The target was a VOC domain-containing protein from Actinomycetota, and the sequence used may be just one domain of it. The site lay mostly on β-strands, with a little loop and a stretch of helix, and it mixed hydrophobic side chains with acidic ones.

Target sequence: MDSLKDALGLGDPYHIGVAVRDLVEAMPRFQELLGLGPWGRIDAEVPAVFRGAETVSGVRSAFARLGSMYVELVEPTVGDFPAKTFLDERGEGIYHLGYWVDDIQAAISAAADRGLSVDWAFPAGKPQVVYLDARATWGFHVEFVSPKMRPGIEAAIEQAERG

The binder was a 120-residue nanobody, starting from: QVQLQESGGGLVQPGGSLRLSCAASGSDEIFEFMGWYRQDPGKGRELVALISLDGITYYAGSVKGRFTISRDNAKNTVYLEMSSLKPEDTAVYYCNAQGWDENYIVYRFWGQGTQVTVSS

Modelled complex:
């Protein structure tokens, strides 16, 4: 049986996700300690499926470059979301790795064959963002993101860099 | 251009009721979410209630059981029925509508706000 990475042809992760309690407080702290910034901001409230139930999830997030990757700070604000679960159980910390995935449904199926289930997905029906529950193996989630979203995420970061 | 117009704010005594309305114009789009936020002077906006296109609702803990959100998709309008109002509910209330494009980039529109004052 091929690894999940081999089955899907995954590259390297494109971001590390960090759960934080207060984004405004966290951004200067990470900048001071790790030199991260400037920050591209993305905030959203979206309909989602969490552990099989329809819900509303809200987050405030901030992206900064880290070499060839990004760091994403995530403050959960509304409803159920993996960062909220992580904060409640473990406090602040790295709660996911994010990957660009061309075929999300194939990725979900390959993950299921390996005993990994979807914890959170947006939108329902044809998800374009999926959090796999890999906590039993790694202690955190694996996120699959559609490349359709890449230009919007990169534009937010580029705008922050221009000032 | 999408425009959101709130109405129904005003002055009310504690324990009273108000009904806020917000109509969207300038687009035939039925938004994925509509909702209400509120803001005290000098503070950030606080989510009050959201309702999805399919009628799934969320309420802030401070208003749950006292406020009811609803929407009329044919009129592209969202409502907030506020009852048992408290002085702490005094704020500018902002209508919000949001959706996403074909690339799943979220976009949001805001109204101009309507003042709710609960006089003690």
């Amino acid at each position: 049986m091929d690894s999940l990475k081999d089955a899907l042809g995954l590259g390297d992760p494109y971001h590390i996700g960090v759960a934080v309690r207060d984004l405004v407080e966290a951004m200067p702290r990470f900048q001071e300690l790790l030199g991260l910034g400037p920050w591209g901001r993305i905030d959203a409230e979206v309909p989602a499926v969490f552990r099989g139930a329809e819900t509303v999830s809200g987050v405030r997030s901030a992206f900064a470059r880290l070499g060839s990757m990004y760091v994403e700070l995530v403050e959960p604000t509304v409803g159920d979301f993996p960062a909220k679960t992580f904060l409640d159980e473990r406090g602040e910390g790295i709660y996911h790795l994010g990957y660009w995935v061309d075929d999300i449904q194939a990725a979900i199926s390959a993950a299921a064959d390996r005993g990994l289930s979807v914890d959170w997905a947006f939108p329902a029906g044809k998800p374009q963002v999926v959090y796999l529950d890999a906590r039993a193996t790694w202690g955190f989630h694996v996120e699959f993101v559609s490349p359709k979203m890449r230009p919007g995420i990169e534009a937010a970061i580029e705008q922050a860099e221009r000032g | 251009q999408v425009q959101l117009q709130e109405s129904g704010g005003g002055l009310v005594q504690p324990g009273g009721s108000l009904r806020l309305s917000c109509a969207a114009s300038g687009s035939d789009e039925i938004f994925e979410f509509m909702g209400w936020y509120r803001q005290d002077p000098g503070k950030g906006r606080e989510l009050v209630a959201l309702i999805s296109l399919d009628g799934i609702t969320y309420y802030a803990g401070s208003v749950k059981g006292r406020f009811t959100i609803s929407r009329d998709n044919a009129k592209n309008t969202v409502y907030l029925e506020m009852s048992s109002l408290k002085p702490e509910d005094t704020a500018v209330y902002y209508c919000n509508a949001q959706g996403w494009d074909e690339n799943y980039i979220v976009y949001r529109f805001w109204g101009q706000g309507t003042q709710v004052t609960v006089s003690s």

Structures and binding outcomes alike were in silico predictions from a model's assessment of the interface, and none was measured. Numbering is sequential along each chain and follows no antibody scheme.

In the starting complex, target Glu45 was surrounded by binder residues: Arg108 made a salt bridge to it, Tyr37 and Gln98 made hydrogen bonds, and Leu50 lay against it. CDR1 covered target Val46, Pro47 and Val56, CDR2 reached target Glu54 and Val78, and CDR3 ran across target Phe122 to the helix bearing Lys148, Met149 and Gly152. All mutations were in the binder, and each design was built on and compared with the best one so far, the baseline.

The first design combined Phe33Leu in CDR1 with Trp100Phe in CDR3, and predicted binding was much stronger. Leu33 kept the old contacts with target Val46, Pro47 and Val56 and added Glu45. Phe100 stayed on target Phe122 but gave up Pro47. Elsewhere, binder Ile56 picked up target Thr55, while binder Asn103 eased off target Lys148. Smaller hydrophobic side chains may have let the loops settle more snugly on the strands, though neither mutation could be credited alone. This design became the baseline.

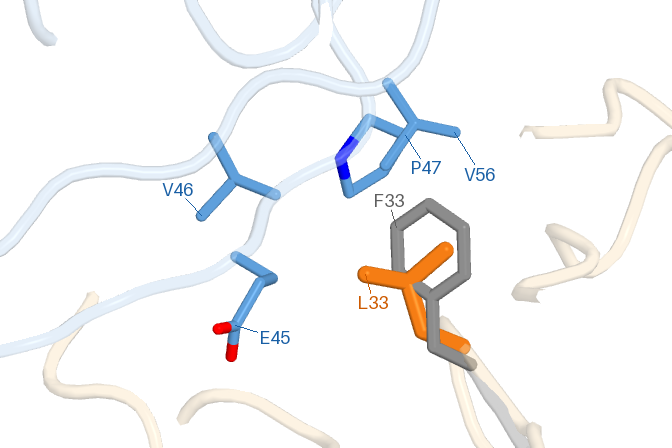
Phe33Leu beside target Glu45, Val46, Pro47 and Val56, with the old side chain in gray, the new one in orange and target residues in blue. The close-ups each come from a single predicted structure, whose polar contacts are dashed; the description keeps to bonds found in a majority of the models.

Asn103Tyr, in CDR3, left predicted binding essentially unchanged. Like the asparagine, the tyrosine only grazed target Lys148 and Met149, so the ring apparently found no useful surface to cover. The baseline stood.

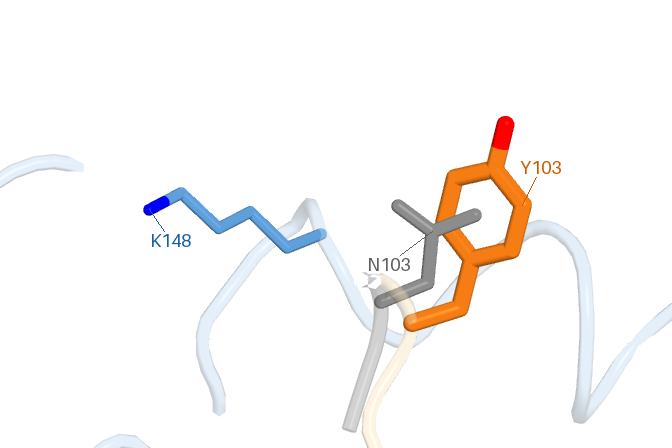
Asn103Tyr, shown with target Lys148.

With Ser52Thr in CDR2, the predicted effect was neutral. Threonine, with its extra methyl group, rested against target Pro47, which the serine had hardly reached. That added contact brought no evident benefit, and Ser52 stayed.

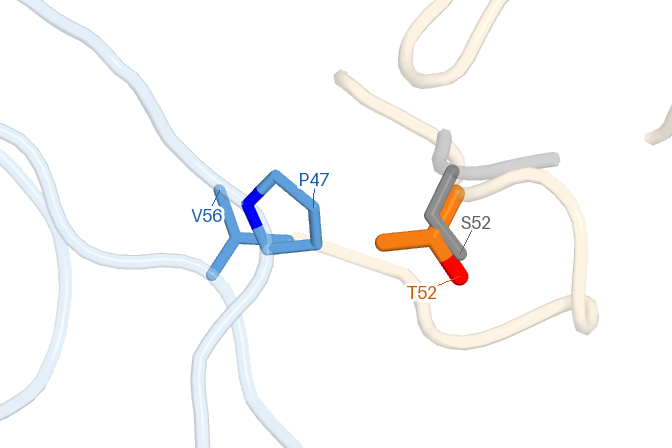
Ser52Thr near target Pro47 and Val56.

Asn103Leu performed on a par with the baseline in silico and was not kept. Leucine made the same glancing contact with target Lys148 and Met149. An amide, an aromatic ring and an aliphatic chain had now behaved alike here, suggesting a position at the rim of the interface.

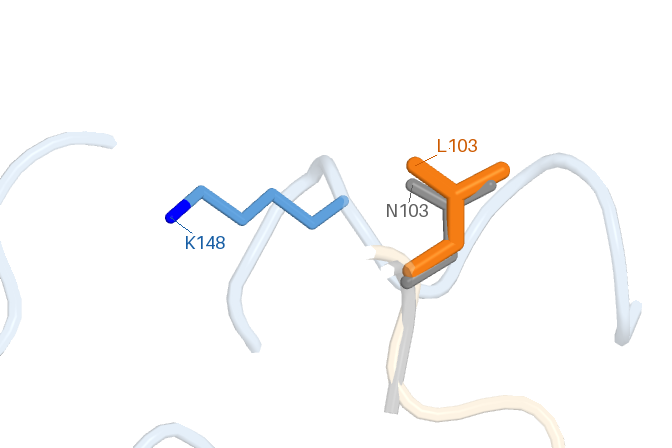
Asn103Leu, shown with target Lys148.

The design pairing Ile56Lys in CDR2 with Gln98His in CDR3 was expected to be a weaker binder. Lys56 still lay against target Glu54 but lost Thr55, and it formed no salt bridge despite the opposite charges. His98 touched target Glu45 without the hydrogen bond that glutamine had made. Either loss could have mattered, and a new contact between binder Glu32 and target Pro47 did not compensate. Both mutations were dropped.

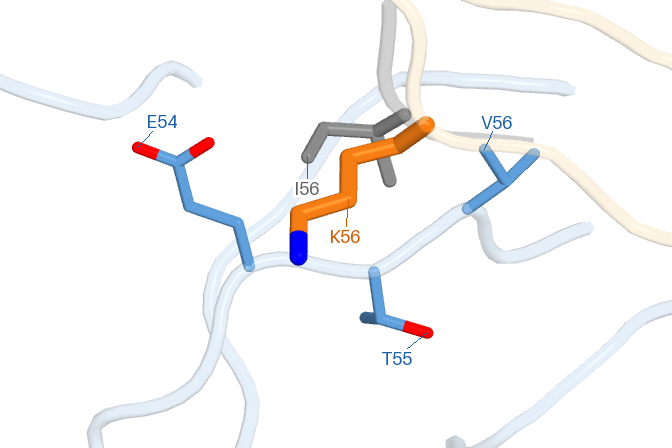
Ile56Lys alongside target Glu54, Thr55 and Val56.

Leu33Pro together with Ile105Val in CDR3 was predicted to destabilize the complex severely. Pro33 retained target Glu45 but no longer covered Val46, Pro47 or Val56, and the shorter Val105 scarcely reached target Gly152. Binder Glu32 and Gln98 gained contacts, to no avail. Uncovering the hydrophobic patch seemed the likelier cause, perhaps aggravated by proline's constraint on the backbone, but the two mutations were not separated. The baseline was retained.

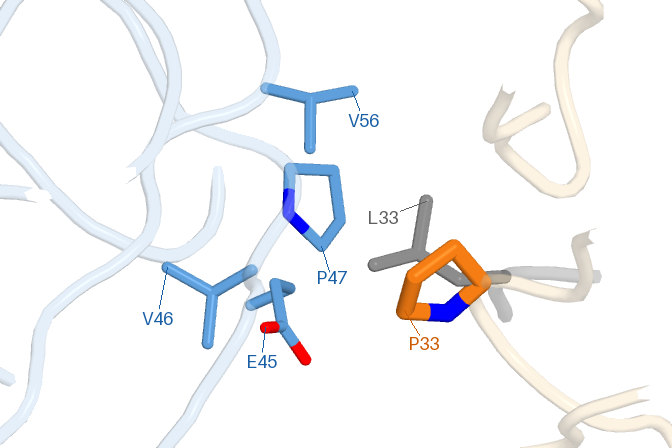
Leu33Pro with target Glu45, Val46, Pro47 and Val56.

Glu32Leu, in CDR1, made no appreciable difference to predicted binding. The glutamate had only brushed target Pro47, whereas leucine sat against both Pro47 and Phe122. The contacts did not explain why this reasonable hydrophobic match gained nothing, and it was not carried forward.

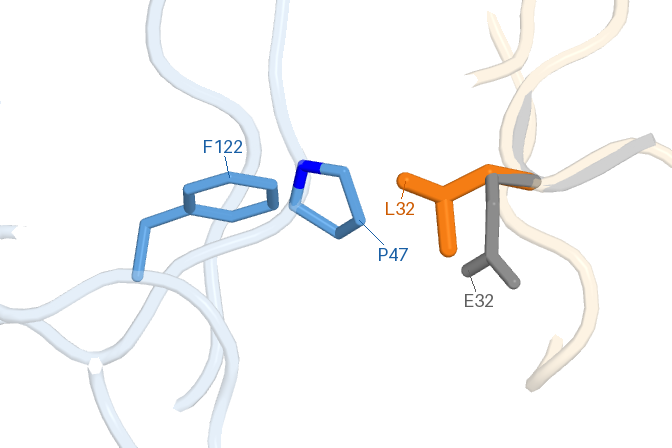
Glu32Leu next to target Pro47 and Phe122.

A design carrying Ile56Leu, Asn103Asp and Tyr104Glu underperformed badly in silico. Binder Tyr104 had spanned target Phe122, Pro123, Gln128, Lys148 and Met149. The glutamate kept Pro123 and Gln128 and reached target Lys126, but lost the rest. Asp103 formed a salt bridge with target Lys148, and Leu56 held target Thr55 while losing Glu54. Several contacts shifted elsewhere too. Replacing an aromatic ring with a charge beside phenylalanine and methionine plausibly cost more than the salt bridge returned, although the three mutations shared the result. None was kept.

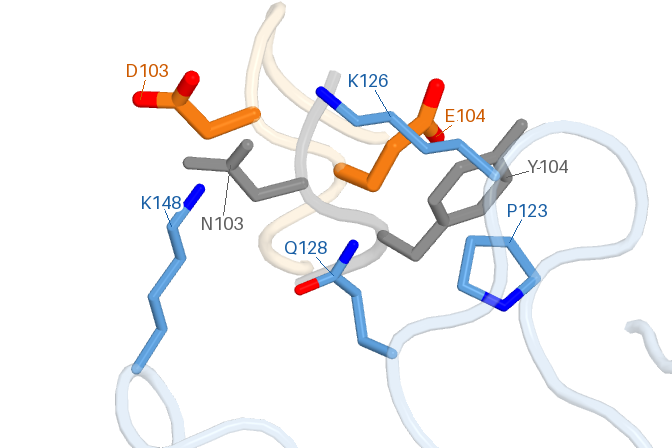
Tyr104Glu and Asn103Asp with target Pro123, Lys126, Gln128 and Lys148, the old binder superimposed on the new pose.

For Ile105Asn, the predicted effect was positive. Isoleucine had pressed against target Gly152 in the helix, while asparagine only skimmed it, and binder Phe100 now gained contacts with target Val46 and Pro47. One reading was that easing the contact at the helix let CDR3 sit better on the strands, so that the benefit appeared away from the mutated residue. Asn105 joined Leu33 and Phe100 in the baseline.

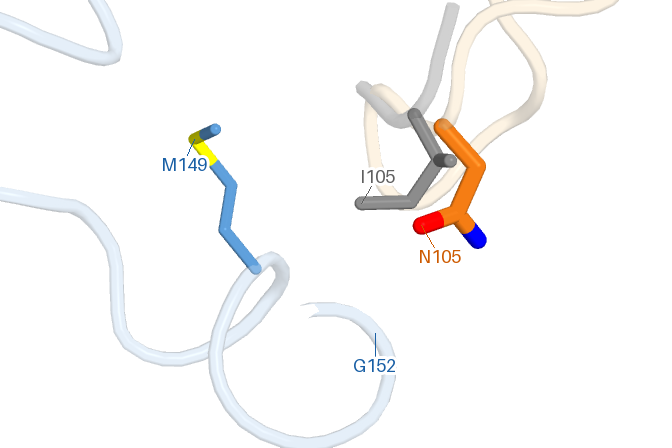
Ile105Asn beside target Met149 and Gly152.

Asp54Ser and Thr57Pro in CDR2, combined with Val106Gln in CDR3, were predicted to stabilize the complex. Binder Asp54 had placed a negative charge close to target Glu54, and serine replaced that likely repulsion with a hydrogen bond. Val106 had made only marginal contact with target Ala44, whereas the longer glutamine hydrogen-bonded to the backbone of target Glu45. Binder position 57 had no persistent contact before or after. The two polar changes offered the readiest explanation, though neither was isolated and an effect of proline on the loop remained possible. All three entered the baseline.

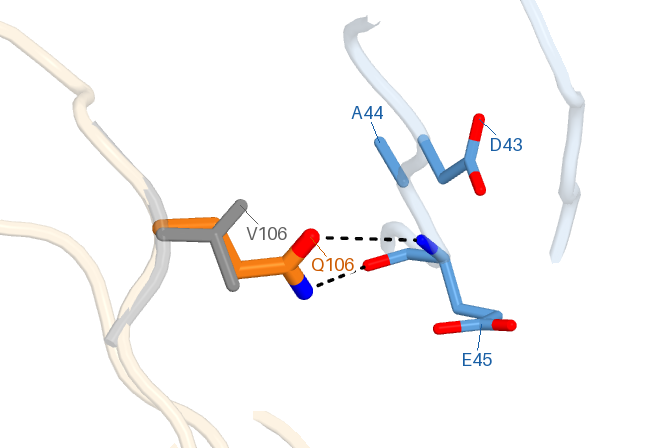
Val106Gln along target Asp43, Ala44 and Glu45.

Predicted binding was far weaker with Leu33Gln. Glutamine hydrogen-bonded to the backbone of target Glu45 and still touched Pro47, but it lost Val46 and Val56. Binder Tyr37 gained contact with target Glu45, while binder Leu50 and Ile56 came away from target Glu45 and Thr55, respectively. As a single mutation, this was the clearest sign that position 33 mattered, probably because hydrogen bonds could not substitute for nonpolar cover over the two valines. Leu33 remained.

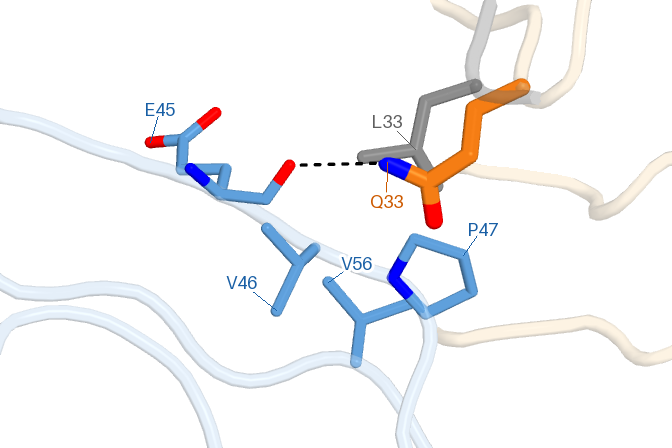
Leu33Gln with target Glu45, Val46, Pro47 and Val56.

Leu50Tyr and Tyr58Arg in CDR2, made along with Phe100Trp, had a strongly negative predicted effect. Tyr50 met target Glu45 as leucine had. Arg58 gained a hydrogen bond to target Thr55 and a salt bridge with Asp80, keeping Val56 and Gly79 but losing Val78. Trp100 added target Glu45 to the phenylalanine's contacts, while binder Gln106 lost its hydrogen bond to that residue's backbone. Crowding around Glu45 or the uncovering of Val78 may have outweighed the new polar interactions. The baseline did not change.

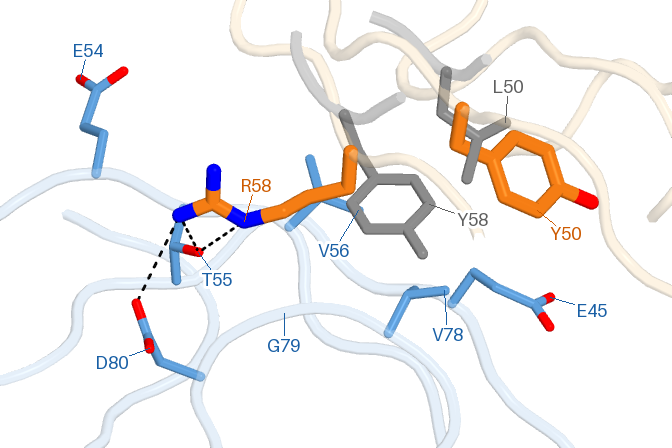
Tyr58Arg and Leu50Tyr among target Glu45, Glu54, Thr55, Val56, Val78, Gly79 and Asp80.

The combination of Ile56Val, Asn103Tyr and Tyr107His was expected to bind about as well as the baseline. Valine, β-branched like isoleucine, preserved the contacts with target Glu54 and Thr55. Tyr103 again hovered at the edge of target Lys148 and Met149, and binder position 107 made no lasting contact with either side chain. The interface was much the same, and the mutations were left behind.

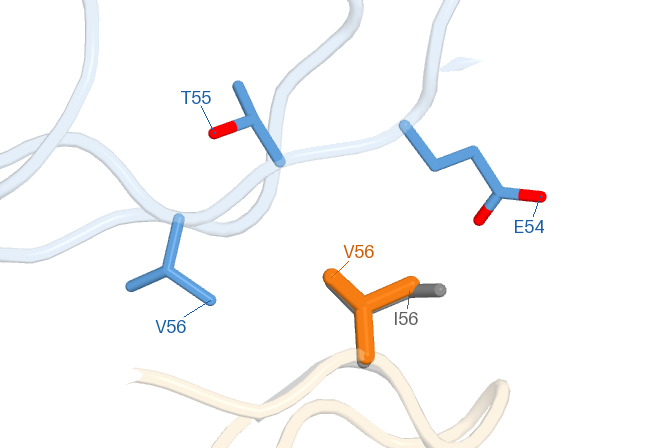
Binder mutation Ile56Val beside target Glu54, Thr55 and Val56.

Glu32Trp, Leu50Trp and Phe100Val gave a design that underperformed in silico by a wide margin. Trp32 spread over target Pro47, Phe122 and Pro123, and Trp50 reached beyond target Glu45 to Val56 and Val78. Val100, however, lost target Val46 and Pro47 and was left almost out of reach of Phe122. The missing ring may have left a gap, or the tryptophans may have been too bulky for a close fit. None of the three was adopted.

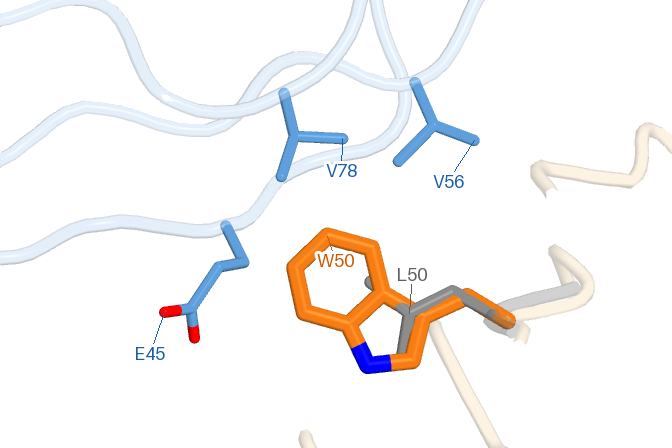
Leu50Trp with target Glu45, Val56 and Val78.

With Tyr104Ser and Asn105His, the nanobody was expected to be a far weaker binder. It could not be placed reliably on the target, so there were no new contacts to interpret. In the baseline, Tyr104 had covered target Phe122, Pro123, Gln128 and Met149, while Asn105 made only slight contact with target Gly152. Loss of the tyrosine was therefore the natural suspect, although the histidine could not be cleared. Both mutations were discarded.

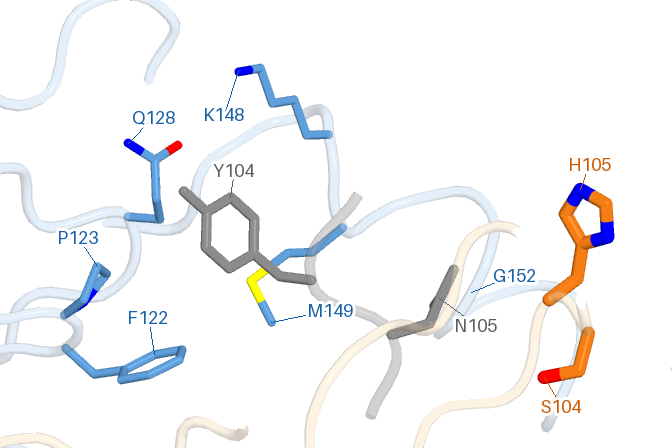
Tyr104Ser and Asn105His, with the variant superimposed on the earlier design's pose, near target Phe122, Pro123, Gln128, Lys148, Met149 and Gly152.

The best design overall carried Phe33Leu, Asp54Ser, Thr57Pro, Trp100Phe, Ile105Asn and Val106Gln. Its predicted binding was much stronger than that of the starting nanobody, and its interface was modelled with confidence.

Final sequence: QVQLQESGGGLVQPGGSLRLSCAASGSDEIFELMGWYRQDPGKGRELVALISLSGIPYYAGSVKGRFTISRDNAKNTVYLEMSSLKPEDTAVYYCNAQGFDENYNQYRFWGQGTQVTVSS

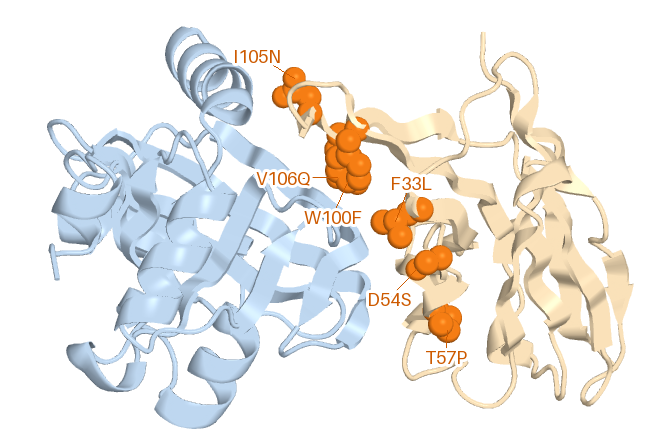
The whole final complex, with the target in pale blue, the binder in pale orange and the side chains that differ from the start as orange spheres.

Taken together, the predictions favored a binder that covered the target's hydrophobic patches with side chains of fitting size. The best-supported case was leucine at binder position 33, over target Val46, Pro47 and Val56. Aromatic rings appeared to suit the other patches: binder Phe100 between target Pro47 and Phe122, Tyr104 across target Phe122 and Met149, and Tyr58 on target Val78. The evidence for those three came only from combined mutations.

Around that core, the favored design met target Glu45 with binder Leu50, a salt bridge from Arg108 and a hydrogen bond from Gln106 to the target backbone. It faced target Glu54 with a neutral serine in place of an acid, and with a β-branched hydrophobic residue at binder position 56. Asparagine was preferred to isoleucine at binder position 105, while single mutations at 32, 52 and 103 made little difference. The predictions argued against glutamine at binder position 33 and, less directly, against proline there, loss of the rings at 58, 100 or 104, and large aromatics at 50. Extra contacts, even salt bridges, did not rescue designs that gave up hydrophobic cover.